Target, the STAS-like domain-containing protein from Veillonella: MPLKQWRNEETVILDFSHAITATHSFLTALLADPIKILGLKSYKQIKIIGANETIRTIIDFVFDTYTN

Starting antibody Fv (heavy chain H: and light chain L:, each numbered sequentially; target residues take no prefix): VH: EVKLEESGGGLVQPGGSMKLSCAASGFSHLWIFVDWVRQSPEKGLEWVAEIIFGRKQVATNYAESVKGRFTISRDDSRSVVYLQMNNLKPEDTGIYYCTGDFFEYWGQGTTLTVSS VL: DIVLTQSPASLAVSLGQRATISCRASESLKNGDIDNLNWFQQKAGQPPKFLIYASSNRLSGVPARFSGSGSGTDFSLIIHPVEEDDTAVYFCQQDKTDPQTFGGGTKLEIK

The predicted pose of the binder on its target:
């Protein structure tokens, strides 16, 4: 659902407020294609809310890895 | 515990320069998306600048009122973000906050006063 | 730039009562299904604190007595019941269109 909306240039909000953990592979599968396609613009269009320190660190690593 | 801390504010004459720092602690690295927001009694809260870090690219954006005068950057360790402010004007006076993670984390602010 | 107009500029509310703060945008803040309107609380001597995203969604740790509503151009922050700890200035902010902009603030005092 959220992945389809980013292709339409619509705002996507990913709320991690109730997530304790997320794997690197899950976050890569979720975010790598939007990051590759949108570049640095993806961080403004796909808004990450409420991620704990562990999840945020992985998200930032995925973002850093897949931007050109 | 994650903390952001601004430093470098002070009193400066119009036309002068100042460099602000934003340091993150409690993380292994600085967040990818960092903003500067300033606050004054006259103008309230104003977004000033942003920096987004990629592996090979850095994207920066500036408010029109500061474009060409302010430069946002980071250190090589990715632990500190800077705001270089040149040709300062009295209307740049205010408290400068750095903020990360879509405004979920804010520093305590550092005060810049531009006055003769 | 999108202008956000808050009203009232200040209000005083009795302990336990309802405070309602309005924010009107100069153009629609909707993108897809999302209203890109956020609310912040700022207590004296502190930085702003993020309360509500996308019109009505509370961030973690924000008490349920804070609620947001509205869509398009007209939004409200409601605090009910008001507690003494709620003395602060409240700001709306939009992140639909660059540059991000803030409302002028509403000062809430407890009588």
């Amino acid at each position: 659902m959220p992945l389809k909306q980013w292709r339409n240039e619509e705002t996507v909000i990913l709320d991690f407020s109730h997530a304790i953990t997320a794997t690197h592979s899950f976050l890569t599968a979720l975010l790598a294609d939007p990051i590759k396609i949108l570049g640095l613009k993806s961080y403004k269009q796909i808004k990450i809310i409420g991620a704990n320190e562990t999840i945020r660190t992985i998200i930032d690593f995925v973002f850093d890895t897949y931007t050109n | 515990e994650v903390k952001l801390e601004e430093s470098g504010g002070g009193l400066v004459q119009p036309g002068g320069s100042m460099k602000l720092s934003c340091a993150a602690s409690g993380f292994s690295h600085l967040w990818i998306f960092v903003d500067w927001v300033r606050q004054s009694p006259e103008k309230g809260l104003e977004w000033v600048a942003e920096i987004i870090f990629g592996r090979k690219q850095v994207a920066t954006n500036y408010a029109e009122s500061v474009k060409g005068r302010f430069t946002i950057s980071r250190d090589d360790s990715r632990s500190v973000v800077y705001l270089q402010m040149n040709n300062l004007k009295p209307e740049d006076t205010g408290i400068y906050y750095c903020t990360g993670d879509f405004f979920e984390y804010w520093g305590q602010g550092t005060t810049l006063t531009v006055s003769s | 730039d999108i202008v956000l107009t808050q009203s009232p500029a200040s209000l005083a509310v009795s302990l336990g009562q309802r405070a309602t703060i309005s924010c009107r945008a100069s153009e629609s803040l909707k993108n897809g299904d999302i209203d890109n309107l956020n609310w912040f609380q700022q207590k004296a001597g502190q930085p702003p604190k993020f309360l509500i995203y996308a019109s009505s969604n509370r961030l973690s740790g924000v008490p349920a007595r804070f609620s947001g509503s509205g869509s398009g151009t007209d939004f409200s922050l409601i605090i009910h019941p008001v507690e003494e700890d709620d003395t602060a200035v409240y700001f709306c902010q939009q992140d639909k269109t660059d540059p991000q902009t803030f409302g002028g603030g509403t000062k809430l005092e407890i009588k």

All structures and outcomes here are computed predictions, judged at the interface, and none has been measured.

## Candidate 1

What do H:F27I, L:A54I and L:D95E do to the starting design?

Result: Predicted affinity decreases sharply, and no reliable binding pose emerges. Originally, L:D95 in CDR-L3 holds K47 through a salt bridge and a backbone hydrogen bond, while the other two residues only graze the target. Glutamate keeps the charge with a longer reach, but without a pose the cause is unclear.

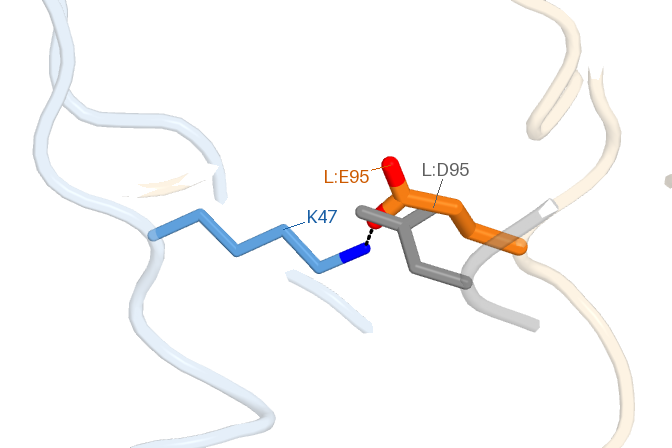
L:D95E near K47, with the old side chain gray, the new one orange and target residues blue. Here and below, any dashes link polar atoms that lie close in one sampled model; some don't hold up in repeat predictions, and the text doesn't count them.

## Candidate 2

How does the design respond to H:I52L, H:F53A and L:G32D?

Result: It ranks worse. In CDR-H2, H:L52 trades isoleucine's contacts with L40 and F63 for Y43, keeping K44, and H:A53 stays peripheral. L:D32 brings a negative charge close to E10. Repulsion may explain why neighboring L:N31 loses its hold on E10 and T11.

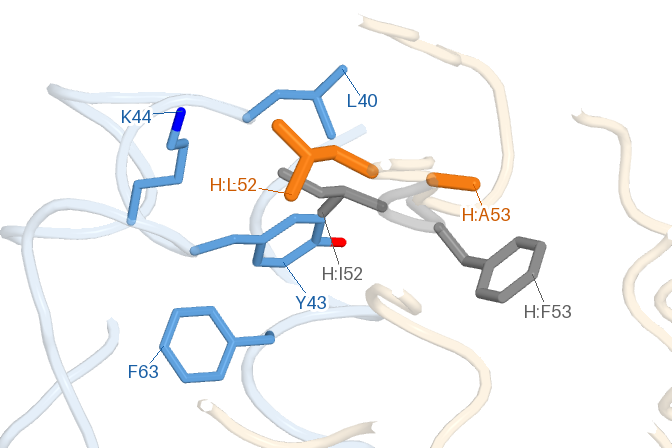
H:I52L and H:F53A with L40, Y43, K44 and F63.

## Candidate 3

What follows from H:F27D, H:W31F and L:Y53E?

Result: The combination is predicted to be very harmful, leaving no dependable pose. Both heavy-chain residues were marginal contacts, but the framework residue L:Y53 lay against I13, D15 and I49 and hydrogen-bonded to D15. Glutamate plausibly suits neither the hydrophobic isoleucines nor the acidic D15, though its effect is not isolated.

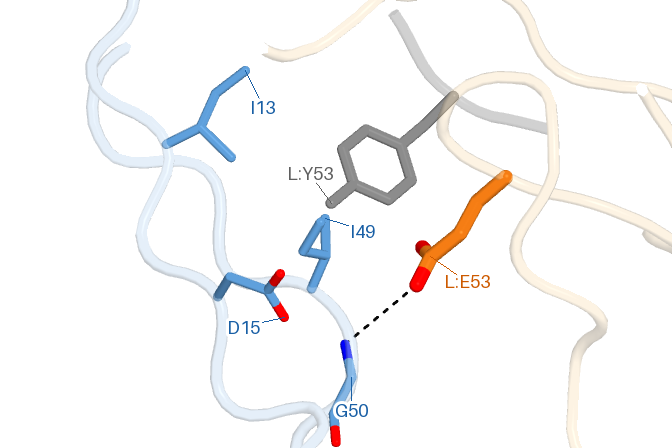
L:Y53E with I13, D15, I49 and G50.

## Candidate 4

What is the effect of H:G54P, H:R55I and L:N36Y?

Result: Computed binding goes down steeply, and the model cannot place the antibody with confidence. Isoleucine cannot make the salt bridge from H:R55 to D64, proline restricts the CDR-H2 backbone, and tyrosine puts a ring where L:N36 hydrogen-bonded to K47. Any of these could contribute.

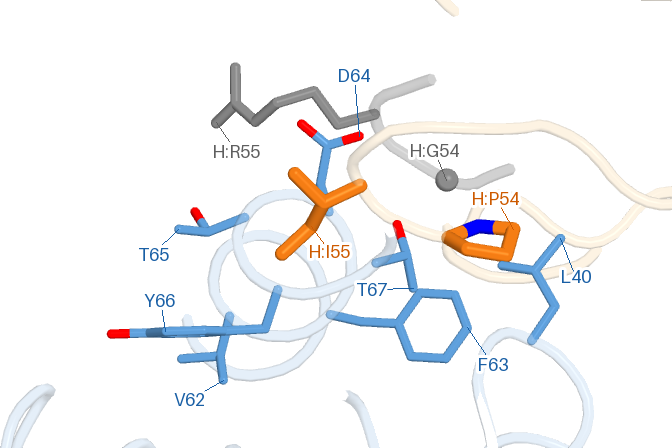
H:R55I and H:G54P, laid onto the earlier design's pose, near F63, D64 and T67.

## Candidate 5

How do H:I32K and H:G54S fare?

Result: Predicted affinity increases, and this candidate becomes the baseline. In CDR-H1, H:K32 keeps isoleucine's contacts with Y43 and D60, gives up F63 and adds a salt bridge to D64. Lysine seems well suited here, with a hydrocarbon stem for the ring and a charged tip for the acidic helix.

H:S54 hydrogen-bonds to T67, which glycine only brushed, and H:Q57 shifts its hydrogen bond from the backbone of N68 to that of T67. Either mutation, or both, could account for the gain.

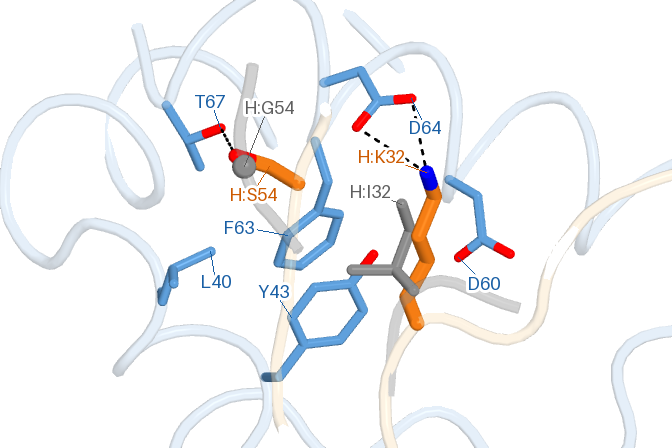
H:I32K and H:G54S with Y43, D60, F63, D64 and T67.

## Candidate 6

What happens when H:S28K, H:I52L and H:R55K are added?

Result: The candidate is expected to be a stronger binder, and all three mutations join the baseline. H:K28 makes a backbone hydrogen bond to E53, which serine hardly reached. H:L52 retains L40, Y43 and K44, and H:K55 meets D64 as arginine did. The new bond is the visible gain, although it does not use lysine's charge. Since H:I52L also appeared in candidate 2, its own value is uncertain.

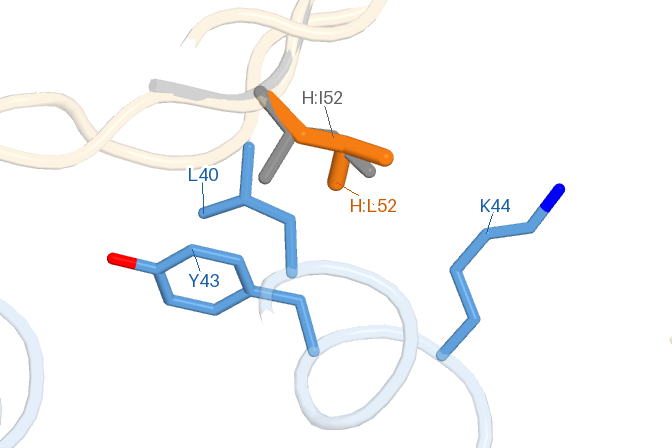
H:I52L with L40, Y43 and K44.

## Candidate 7

Where do H:Q57S, H:F102R and L:Y53S take the baseline?

Result: Computed binding goes down. H:F102 in CDR-H3 rested against K47 and I49. Arginine hydrogen-bonds to the Y43 backbone but leaves I49 and brings positive charge near K47, which also loses its backbone hydrogen bond from L:D95. L:S53 keeps only I49, giving up I13 and D15, while H:S57 exchanges T67 for N68. Charge repulsion and lost aromatic surface are both plausible costs.

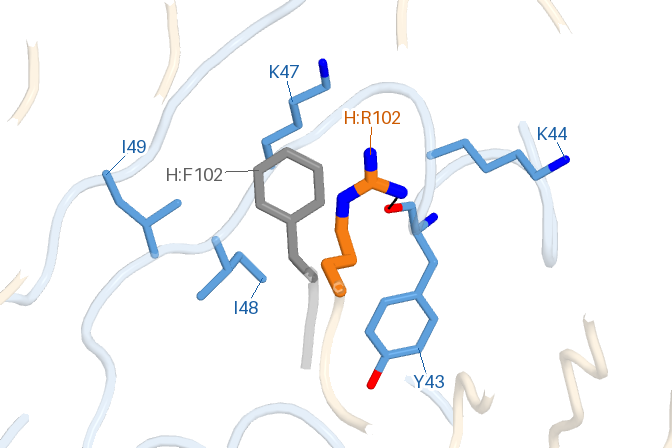
H:F102R with Y43, K44, K47 and I49.

## Candidate 8

What comes of H:L30A and L:S60L?

Result: The pair is predicted to be harmless but brings no gain, so the baseline stays. H:30 only skims D60 as either leucine or alanine, and L:L60 in CDR-L2 merely brushes target S17 and H18. Both appear to lie on the rim, where size matters little, although H:D101 does fit less closely against R56.

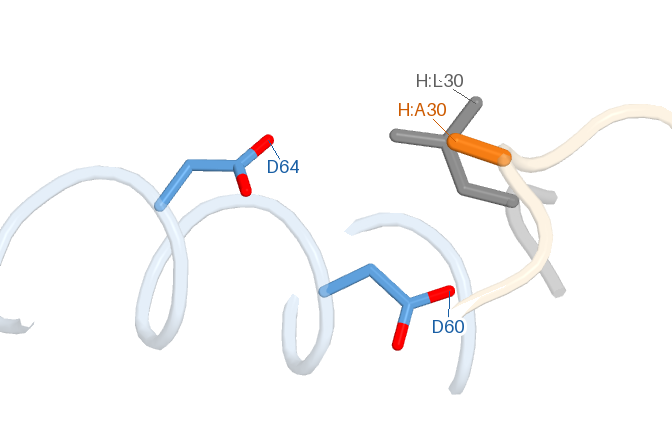
H:L30A near D60 and D64.

## Candidate 9

How does the baseline handle H:D101S, H:F102L and L:G32L?

Result: It ranks far worse. Serine removes the salt bridge between H:D101 and R56 and scarcely reaches that residue. H:L102 shifts from I49 toward K44, keeping K47, and L:L32 stays at the margin. A new salt bridge from H:D35 to K44 evidently cannot compensate, so the CDR-H3 losses are the likeliest cause.

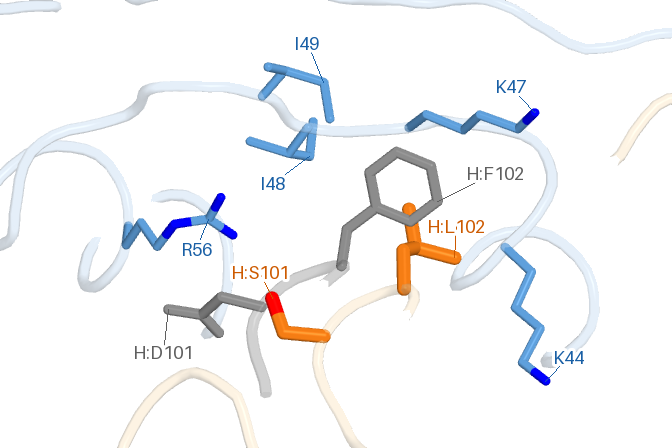
H:F102L and H:D101S with K44, K47, I49 and R56.

## Candidate 10

What do H:F27Y, H:F33W and L:N36R change?

Result: A much weaker binder is expected. L:N36 in CDR-L1 hydrogen-bonded to T11 and K47. Arginine touches both without those bonds and sets its charge beside K47, a likely penalty. H:Y27 moves from E53 to R56, and H:W33 adds K47 to its contacts with Y43 and K44, so the heavy-chain changes look milder.

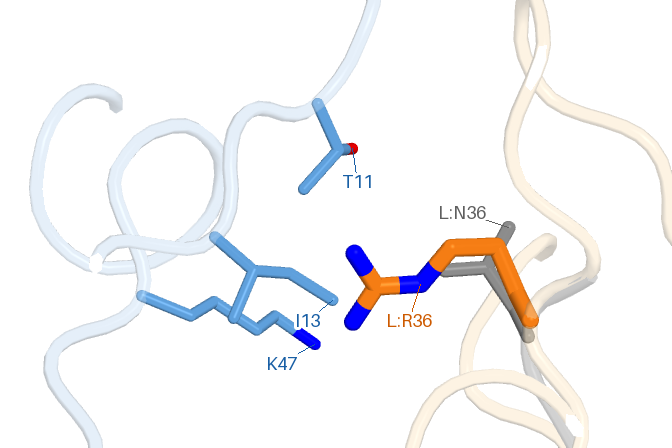
L:N36R with T11, I13 and K47.

## Candidate 11

What is the outcome of H:L52V, H:F102D and H:E104L?

Result: Predicted affinity decreases greatly. The shorter H:V52 keeps Y43 but no longer reaches L40 or K44. H:D102 gains a salt bridge to K47 while leaving I49. H:L104 disengages, losing glutamate's contact with I49 and its hydrogen bond to the G50 backbone. A new charge pair apparently cannot replace this much close fit.

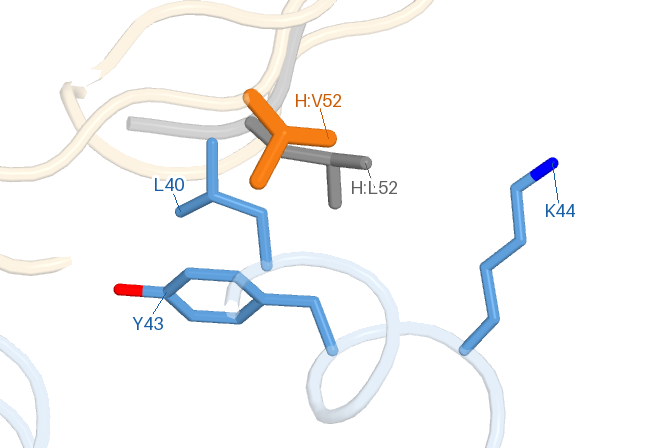
H:L52V with L40, Y43 and K44.

## Candidate 12

How do H:F33L and H:F102W compare with the baseline?

Result: Computed binding is about level, and neither is kept. H:L33 holds Y43 but loses K44. H:W102 picks up K44, keeps K47 and hydrogen-bonds to the Y43 backbone, at the expense of I49. H:K32 and H:S54 also reach F63, so gains and losses may cancel.

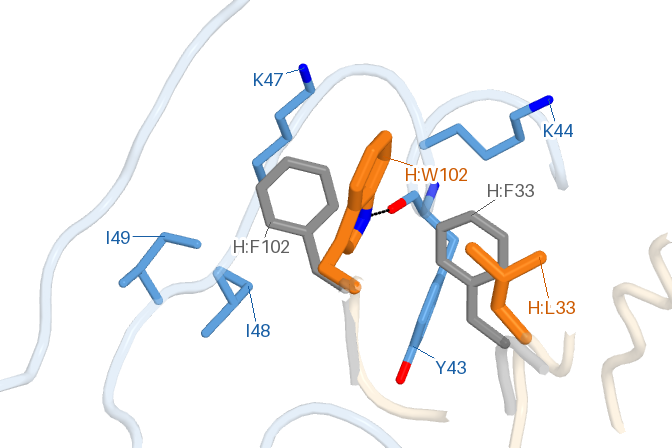
H:F102W and H:F33L with Y43, K44, K47 and I49.

## Candidate 13

What if H:F102W is paired with L:L59Y?

Result: This pairing ranks worse. Tryptophan now lies against I13, K47 and I49, and L:Y59 reaches I49, whereas leucine had no lasting contact. Meanwhile, close contacts fade between H:D101 and R56, H:E50 and K44, and L:Y53 and D15. Extra bulk around I49 may disturb these neighbors, though the contacts do not settle it.

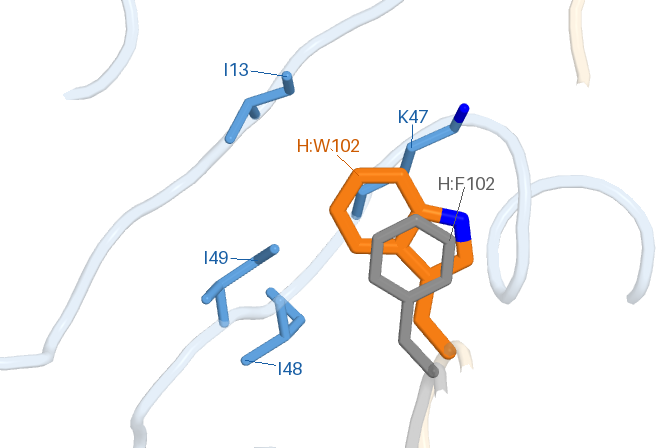
H:F102W with I13, K47 and I49.

## Candidate 14

What effect do H:L30K and L:D95N have?

Result: They are predicted to be harmful. H:K30 gains a backbone hydrogen bond to D60, but neutral L:N95 loses both the salt bridge and the hydrogen bond to K47. In CDR-H2, the hydrogen bonds from H:S54 to T67 and H:K55 to D64 also disappear. Losses on either chain could explain the decline.

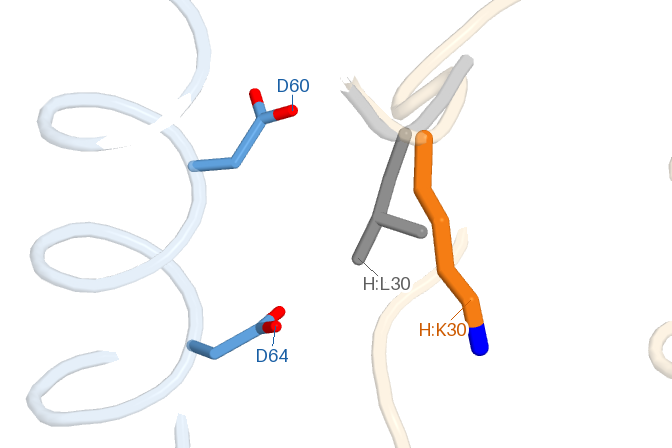
H:L30K near D60 and D64.

## Candidate 15

How do H:F27R, H:K55N and L:D95W work together?

Result: Predicted affinity is essentially unchanged, and the baseline stands. H:R27 turns a contact with E53 into a salt bridge but sits near the positive R56. H:N55 preserves lysine's contacts with D64, suggesting that charge is optional there. L:W95 gives up its polar bonds to K47 and spreads across T11, I13 and K47, so broad contact may substitute for the salt bridge.

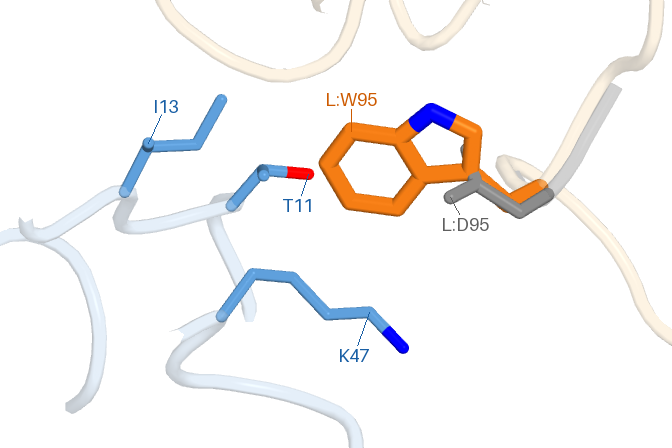
L:D95W with T11, I13 and K47.

## Candidate 16

What happens with H:H29Y and L:L59Y?

Result: The candidate ranks about the same and is not adopted. H:H29 hydrogen-bonded to E53 and nestled against R56 and T57, whereas tyrosine only grazes D60. L:Y59 again reaches I49 as L:Y53 loosens against D15. The contacts do not clearly explain why losing the histidine costs so little.

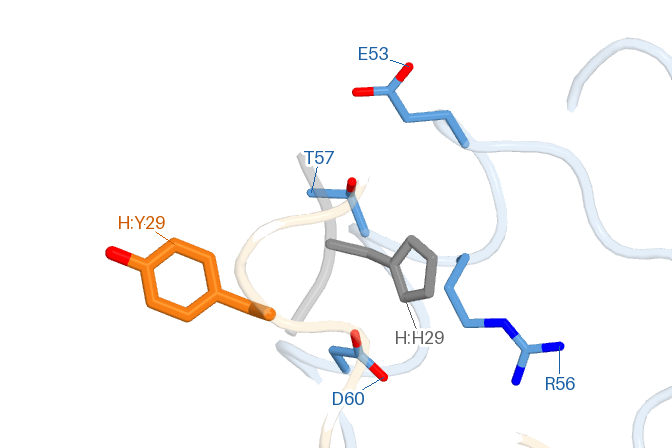
H:H29Y with E53, R56, T57 and D60.

## What the predictions favor

Candidate 6 is the best overall, carrying H:S28K, H:I32K, H:I52L, H:G54S and H:R55K. It ranks far better than the start, with a moderately confident predicted interface.

Its sequence: VH: EVKLEESGGGLVQPGGSMKLSCAASGFKHLWKFVDWVRQSPEKGLEWVAEILFSKKQVATNYAESVKGRFTISRDDSRSVVYLQMNNLKPEDTGIYYCTGDFFEYWGQGTTLTVSS VL: DIVLTQSPASLAVSLGQRATISCRASESLKNGDIDNLNWFQQKAGQPPKFLIYASSNRLSGVPARFSGSGSGTDFSLIIHPVEEDDTAVYFCQQDKTDPQTFGGGTKLEIK

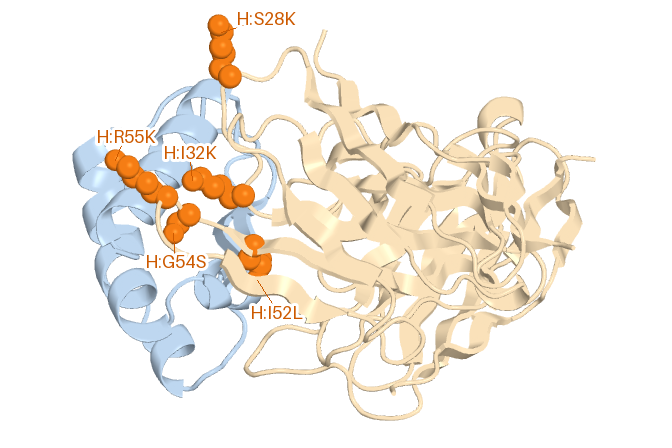
The final complex, with the target pale blue, the binder pale orange and side chains changed from the start as orange spheres.

Because mutations came in groups, the preferences at single positions are inferences. Along the target's acidic helix and the loop after it, the predictions favor lysine at H:32 for D64, a small hydrogen-bonding residue at H:54 for T67, and backbone hydrogen bonds from H:28 to E53 and H:55 to D64. Beside these, L40, Y43 and K44 suit a hydrophobic residue at H:52 with the reach of leucine or isoleucine.

The target's basic residues favor acidic partners: H:D101 for R56, and H:E50 and L:D98 for K44. K47 is held by L:N36 and L:D95, although a broad ring may serve at L:95. The strand surface around I13 and I49 favors aromatic rings at H:102 and L:53, with H:E104 bonding to the G50 backbone.

The predictions argue against positive charge beside K47, negative charge beside E10 or D15, and trimming the side chains that cover L40, I49 and R56. Added contact alone is not enough, since the modelled gains came from new polar bonds that left most of the existing fit intact.